The starting design was a helical minibinder of 71 residues, modelled against the strands and neighbouring loops of an (S)-ureidoglycine aminohydrolase cupin domain-containing protein from Alphaproteobacteria. All structures and outcomes were computed, and none was measured experimentally.

Target sequence: MSDNSFGIDPLNPGEPIAGGPAPELIIEGNPSDLTWLFDRTPDGKVETGVWEVAPGTWTFTAPTWEFMSIVSGHSELTEVGSSETTVLKAGSIFVMRPGLQVVWRVVETTRKVWVTYDPAA

Starting binder sequence: SEEIKEKLEEILEKLLAAYEYYAEKGDKENAKKVLKAFKEFIPVMNKFQDISFSHAYRKMLFYLQKYLREQ

Computed backbone of the complex, before any changes:
């Protein structure tokens, strides 16, 4: 294959970078995470990769537009100010627009493939 | 604290400048050392969303993970 295409195996993505939400955003548990950043356009506007998070609950404000496809696990997202909860599980597809504020509850370790677009980059 | 965040931002900018300098010169050994240094700062930098979402951090993260995949 040329340098203009490559595959991602979300089940075997290689060595991650460990992290997690800022402690002041955590509501419950220890939702530590793993990030695999696979591609970033030269202008920095588009990124794609894999992400995984351990059980816990935190608040998250989307900084960019994001498409995600859930590989495995169980998470429940509730927008701040809403009574409705979105269930994320294997096969779920979800889109977030910048400014969305959610409580992200991880019931079972959740892994996703994601693409972000940041027009301000 | 705000003072710690400002120092981490300065460190990040210096790491990025150093990486790009060594990469441009083809100095792979020093470029690798810069990536290893950045990796050591990730846990503390990740505590500040302003830093972890910044263009400079994401650029360094991309460089680091590309290097790790090529090992």
């Amino acid at each position: 294959m040329s340098d203009n295409s490559f595959g991602i195996d979300p089940l075997n993505p290689g060595e991650p970078i460990a992290g997690g939400p800022a402690p002041e955003l955590i509501i419950e548990g220890n939702p530590s995470d793993l990030t695999w950043l696979f591609d970033r356009t030269p202008d920095g506007k588009v990124e794609t990769g894999v992400w995984e998070v351990a059980p816990g609950t935190w608040t998250f404000t989307a900084p960019t537009w994001e498409f995600m496809s859930i590989v495995s696990g169980h998470s429940e997202l509730t927008e701040v100010g809403s009574s409705e909860t979105t269930v994320l599980k294997a096969g779920s597809i979800f889109v977030m627009r910048p400014g969305l504020q959610v409580v992200w509850r991880v019931v079972e370790t959740t892994r996703k493939v994601w693409v972000t677009y940041d027009p301000a980059a | 604290s705000e003072e710690i965040k400002e120092k981490l931002e300065e460190i990040l900018e210096k790491l990025l400048a150093a990486y790009e300098y060594y990469a441009e010169k083809g100095d792979k050994e020093n470029a690798k050392k810069v990536l290893k240094a950045f990796k050591e700062f990730i846990p503390v930098m990740n505590k500040f969303q302003d830093i972890s979402f910044s263009h400079a951090y994401r650029k360094m993260l991309f460089y680091l993970q590309k290097y790790l995949r090529e090992q």

The binder's fourth helix supplied most of the interface. Its Leu61, Leu64 and Gln65 packed against target Ile17, while Leu61, Phe62 and Gln65 covered target Leu37. Gln65 and Arg69 hydrogen-bonded to the target backbone between Thr35 and Phe38, His55 hydrogen-bonded to target Arg40, and Arg58 formed a salt bridge with target Glu47. From helix 2, Lys39 paired with target Glu15 and Ile42 rested on target Ile17. Phe53 in helix 3 lay against target Pro63.

Each variant was made by substitution in the incumbent, the best binder up to that point, and compared with it.

## Variant 1: R58Y/K59W

R58Y/K59W came out far behind the starting design in the prediction. In helix 4, Arg58 had paired with target Glu47, whereas Lys59 had only grazed target Arg40. The variant could not be placed reliably on the target. Loss of the salt bridge was a plausible cause, although two bulky rings may also have fitted poorly.

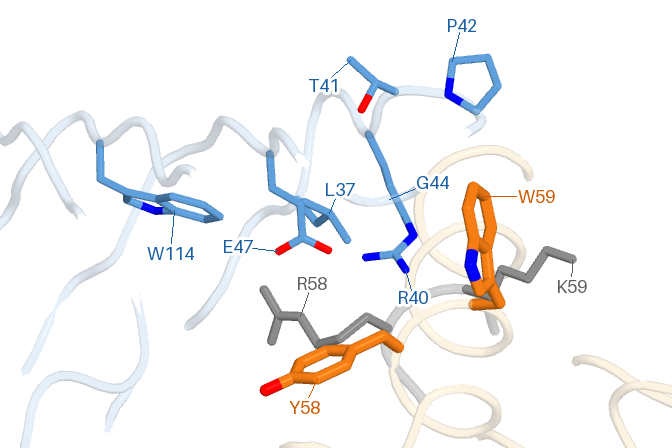
R58Y/K59W is overlaid on the earlier pose near target Arg40, Glu47 and Trp114, with old side chains gray, new ones orange and target residues blue. In every panel, a dashed line is a polar contact in that particular model; the text goes by what most predictions agree on, which may be fewer bonds.

## Variant 2: F53W/R69V

The prediction put F53W/R69V far behind, with no dependable pose. Tryptophan enlarged the ring that had met target Pro63, and valine could not reproduce the hydrogen bonds from Arg69 to the backbone of target Leu37 and Phe38. Either change could have been responsible.

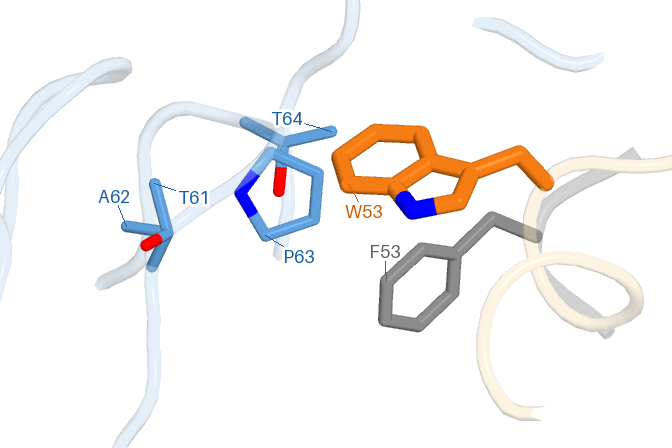
F53W is overlaid on the earlier pose beside target Ala62, Pro63 and Thr64.

## Variant 3: I42W

The single substitution I42W came out behind. Trp42 in helix 2 kept the packing against target Ile17 and extended it to Ala18, so lost contact did not explain the result. The large indole may have suited this site less well than a compact branched side chain.

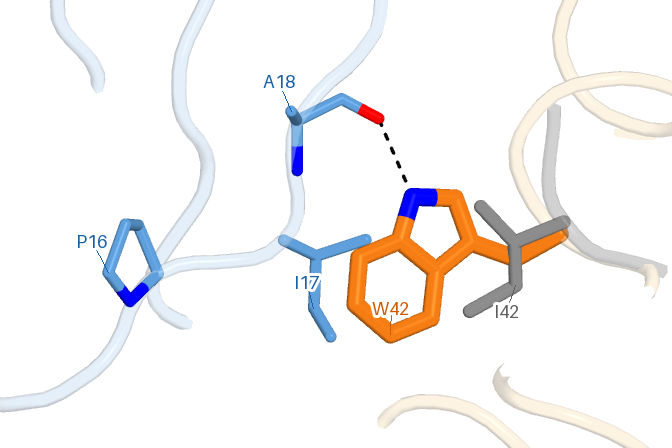
I42W is shown with target Pro16, Ile17 and Ala18.

## Variant 4: F41K/I42Q/N46R/F53N

F41K/I42Q/N46R/F53N also trailed the incumbent. Gln42 still met target Ile17 and Arg46 packed against target Gly19, but Asn53 lost the contact with target Pro63. Position 41 had no consistent target contact before or after, so any cost of lysine there probably arose within the binder.

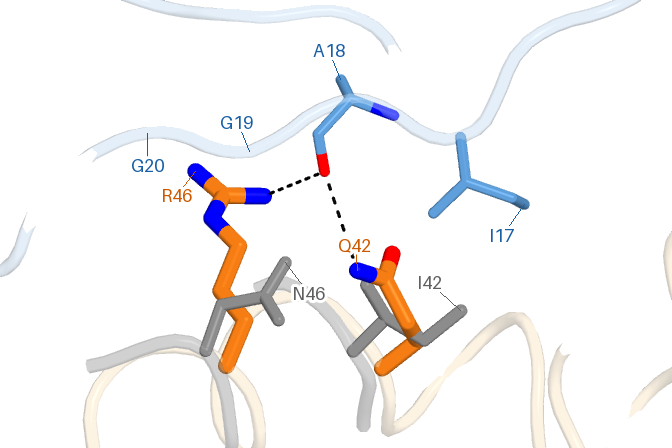
N46R and I42Q are shown along target Ile17 to Gly20.

## Variant 5: N46W/H55D/Q65M/R69Y

With N46W/H55D/Q65M/R69Y, the design fell far behind in the prediction, and its placement became uncertain. It replaced both Gln65 and Arg69, which had hydrogen-bonded to the target backbone, as well as His55, the partner of target Arg40. Disruption of these polar contacts was a likely explanation, though no substitution was isolated.

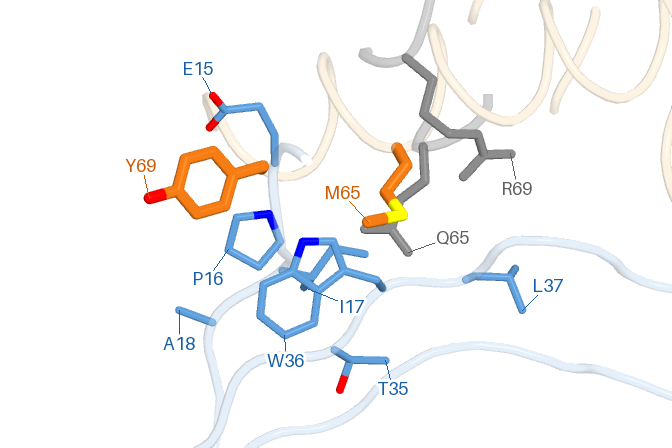
Q65M and R69Y are shown with target Ile17, Thr35, Trp36 and Leu37.

## Variant 6: I42L/H55R/R58Q/R69M

I42L/H55R/R58Q/R69M came out far behind and yielded no reliable pose. Gln58 lacked the charge that had complemented target Glu47, Met69 lacked arginine's hydrogen-bond donors, and Arg55 introduced a positive charge where histidine had faced target Arg40. Any of these could have contributed.

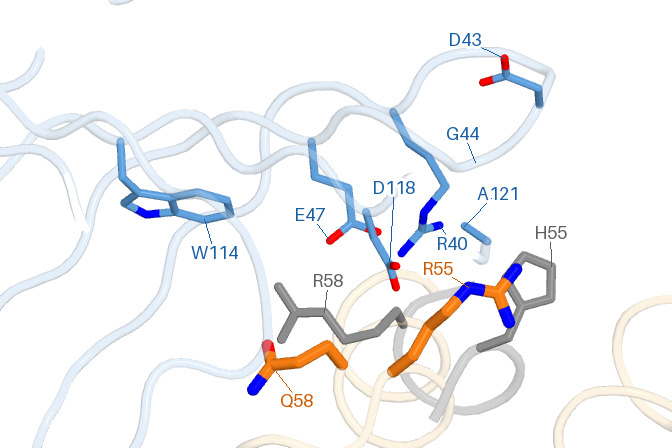
R58Q and H55R are shown with target Arg40, Asp43 and Glu47.

## Variant 7: Q49E/H55S

Q49E/H55S came out ahead in the prediction and became the incumbent. In helix 3, Glu49 packed against target Leu25, which glutamine had hardly reached. In helix 4, Ser55 preserved the hydrogen bond to target Arg40 with a smaller side chain. The gain may have reflected the added packing, an easier fit beside the arginine, or both.

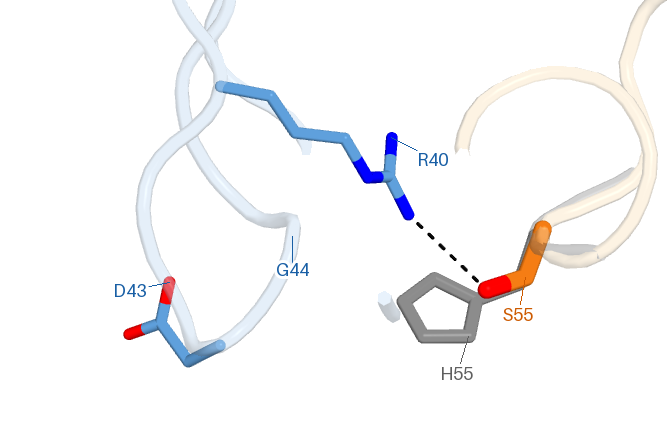
H55S is shown with target Arg40, Asp43 and Gly44.

## Variant 8: F53P/L64V

F53P/L64V finished far behind the new incumbent. Pro53 made no stable contact with target Pro63 and, lacking a backbone NH, may have disturbed helix 3. Position 64 only brushed target Ile17 in both designs. Binder Gln65 also exchanged a hydrogen bond to the backbone of target Thr35 for one to Glu15, suggesting a shift in seating.

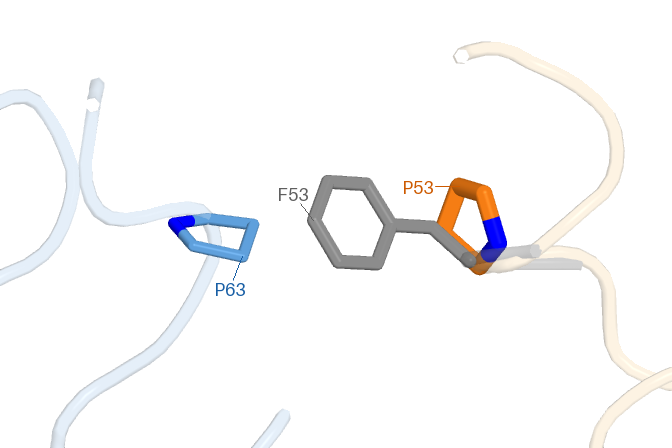
F53P is shown with target Pro63.

## Variant 9: E49D/L61G/Q65L/L68V

The prediction left E49D/L61G/Q65L/L68V far behind, without a trustworthy pose. Glycine, a poor helix former, removed the side chain that had spanned target Ile17 and Leu37, and Leu65 could not make glutamine's hydrogen bonds. Asp49 and Val68 shortened the residues that had met target Leu25 and Glu15, respectively. These losses probably compounded one another.

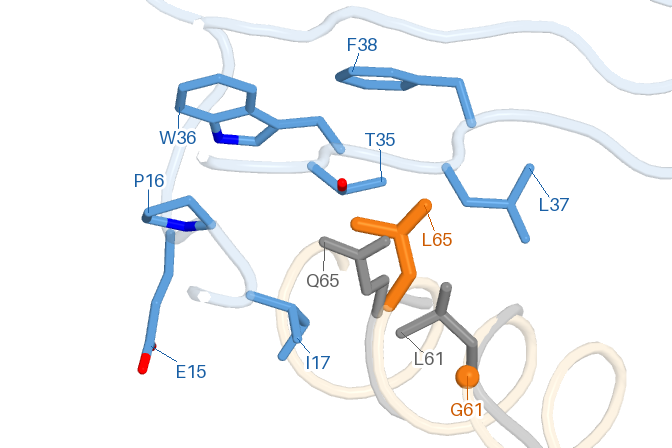
Q65L and L61G are overlaid on the earlier pose near target Ile17, Trp36 and Leu37.

## Variant 10: L68Q/R69M

L68Q/R69M came out far behind, and no pose could be assigned with confidence. Near the end of helix 4, Leu68 had rested on target Glu15 and Arg69 had engaged target Leu37 and Phe38. Methionine offered length without hydrogen-bond donors, which pointed to a role for arginine's polar tip, although L68Q could have contributed.

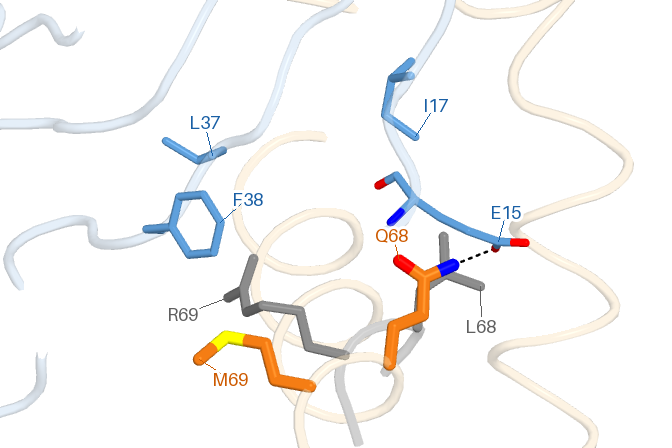
R69M and L68Q are shown with target Glu15, Leu37 and Phe38.

## Variant 11: S52Q

S52Q came out about level with the incumbent and was not retained. Ser52 in helix 3 had made no consistent target contact, and the longer glutamine only just reached target Gly20, apparently too lightly to matter.

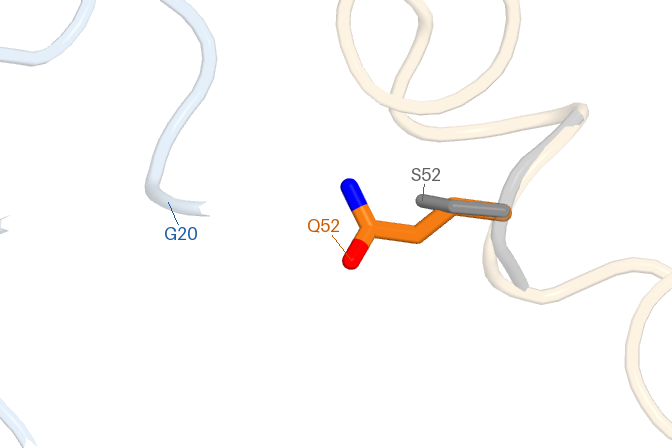
S52Q is shown with target Gly20.

## Variant 12: F48Y/S52Q/F53H/K59A

F48Y/S52Q/F53H/K59A moved ahead in the prediction, and all four substitutions were carried forward. Gln52 now hydrogen-bonded to the backbone of target Gly20, His53 kept a ring against target Pro63, and the backbone of binder Ser55 gained a hydrogen bond to target Arg40. Loop residue 48 still lacked stable target contact, and Ala59 only skimmed target Arg40. Because S52Q alone had made little difference, the gain seemed to require one or more of the other substitutions, perhaps by easing repulsion near that arginine or repositioning helix 3.

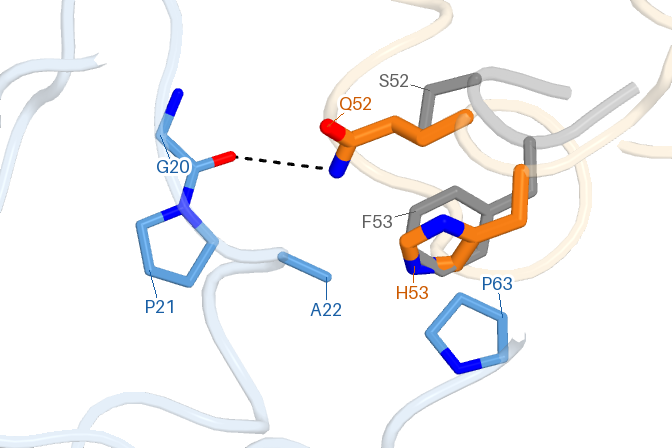
F53H and S52Q are shown with target Gly20, Pro21 and Pro63.

## Variant 13: I42L/A59E

I42L/A59E fell behind this incumbent. Leu42 maintained the packing against target Ile17, while Glu59 formed no salt bridge with target Arg40 despite its opposite charge. That arginine lost its hydrogen bond to the binder's Ser55 backbone and lay close to binder Arg58, a like-charge pairing that may have added to the cost.

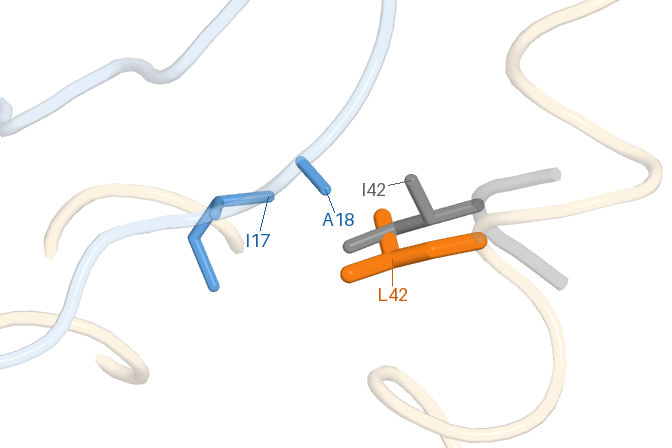
I42L is shown with target Ile17 and Ala18.

## Variant 14: N46L/A59V/L68K/R69L

For N46L/A59V/L68K/R69L, the prediction was far behind the incumbent, and the pose was unresolved. Binder Asn46, Ala59 and Leu68 had made only marginal contacts, whereas Arg69 had hydrogen-bonded to the target strand. R69L was therefore the leading suspect, though it was not tested alone.

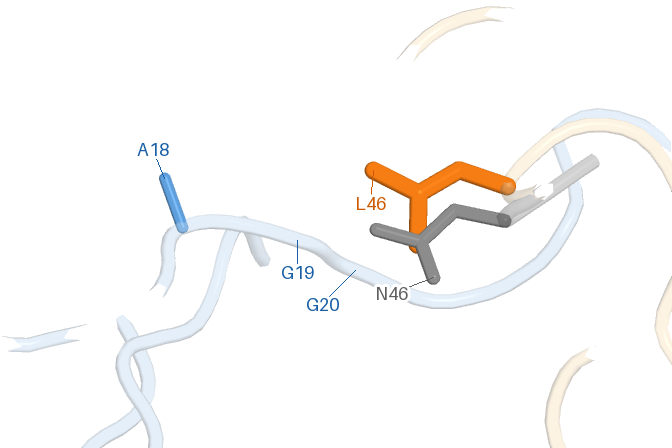
N46L is shown with target Ala18, Gly19 and Gly20.

## Variant 15: K39R/K47Y/Y48K/Q52M

K39R/K47Y/Y48K/Q52M came out behind. Arg39 formed a salt bridge with target Glu15, which Lys39 by then scarcely touched. However, Tyr47 loosened the packing that lysine had made against target Pro23, and Met52 lost the hydrogen bond to target Gly20. Position 48 remained without stable target contact. The losses apparently outweighed the new charge pair.

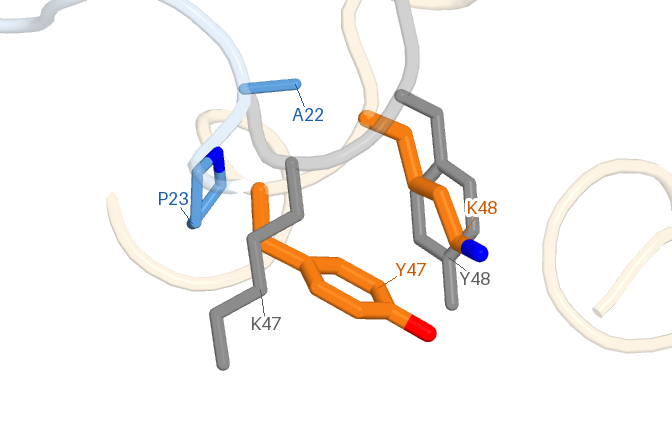
K47Y and Y48K are shown with target Ala22 and Pro23.

## Variant 16: Q65H

Q65H came out ahead in the prediction and was kept. Like glutamine, His65 in helix 4 packed against target Trp36 and Leu37 and hydrogen-bonded to the Leu37 backbone. It gained target Phe38 while giving up Ile17 and the bond to Thr35. Binder Ile42 also lost its packing on target Ile17, and Arg69 its hydrogen bond to target Phe38. A ring able both to pack and to hydrogen-bond may have fitted this aromatic stretch well enough to offset those losses.

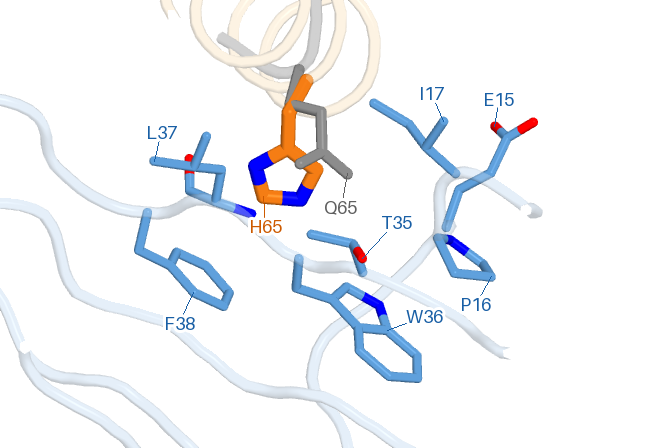
Q65H is shown with target Ile17 and Thr35 to Phe38.

## The final design and the target's preferences

Variant 16 was the best overall and came out far ahead of the start, with a confidently predicted interface. It carried F48Y/Q49E/S52Q/F53H/H55S/K59A/Q65H.

Final binder sequence: SEEIKEKLEEILEKLLAAYEYYAEKGDKENAKKVLKAFKEFIPVMNKYEDIQHSSAYRAMLFYLHKYLREQ

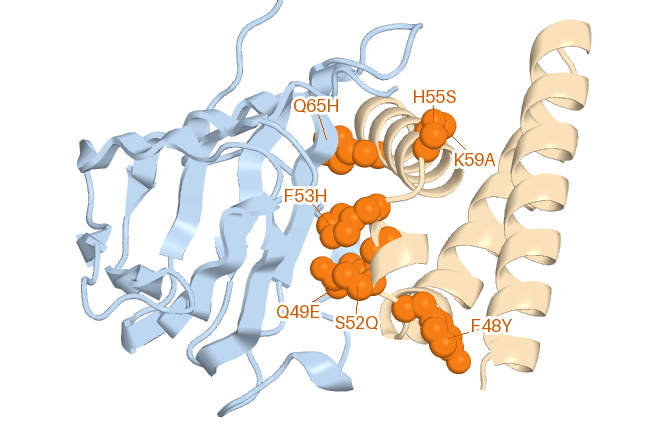
The final complex is shown with the target pale blue, the binder pale orange and side chains that differ from the start as orange spheres.

The predictions favored an interface carried by helix 4, with hydrophobic Leu61, Phe62 and Leu64 covering target Ile17 and Leu37, and Leu68 against target Glu15. Polar residues flanked this patch: a small hydrogen-bonding Ser55 at target Arg40, a positive Arg58 at target Glu47, and His65 and Arg69 along the target strand from Trp36 to Phe38. Q65H was the only gain traced to a single substitution. Outside this helix, the favored design set Lys47 on target Pro23, Glu49 on target Leu25, the Gln52 amide at target Gly20 and a modest ring at position 53 on target Pro63.

The predictions argued against replacing binder Arg58 or Arg69, stripping the side chain from position 61, placing a nonpolar residue at 65 or removing the aromatic ring at 53, although that evidence came entirely from combined substitutions. Every variant that replaced Ile42 also fell behind, including the lone tryptophan substitution, for which wider contact did not yield a better predicted design.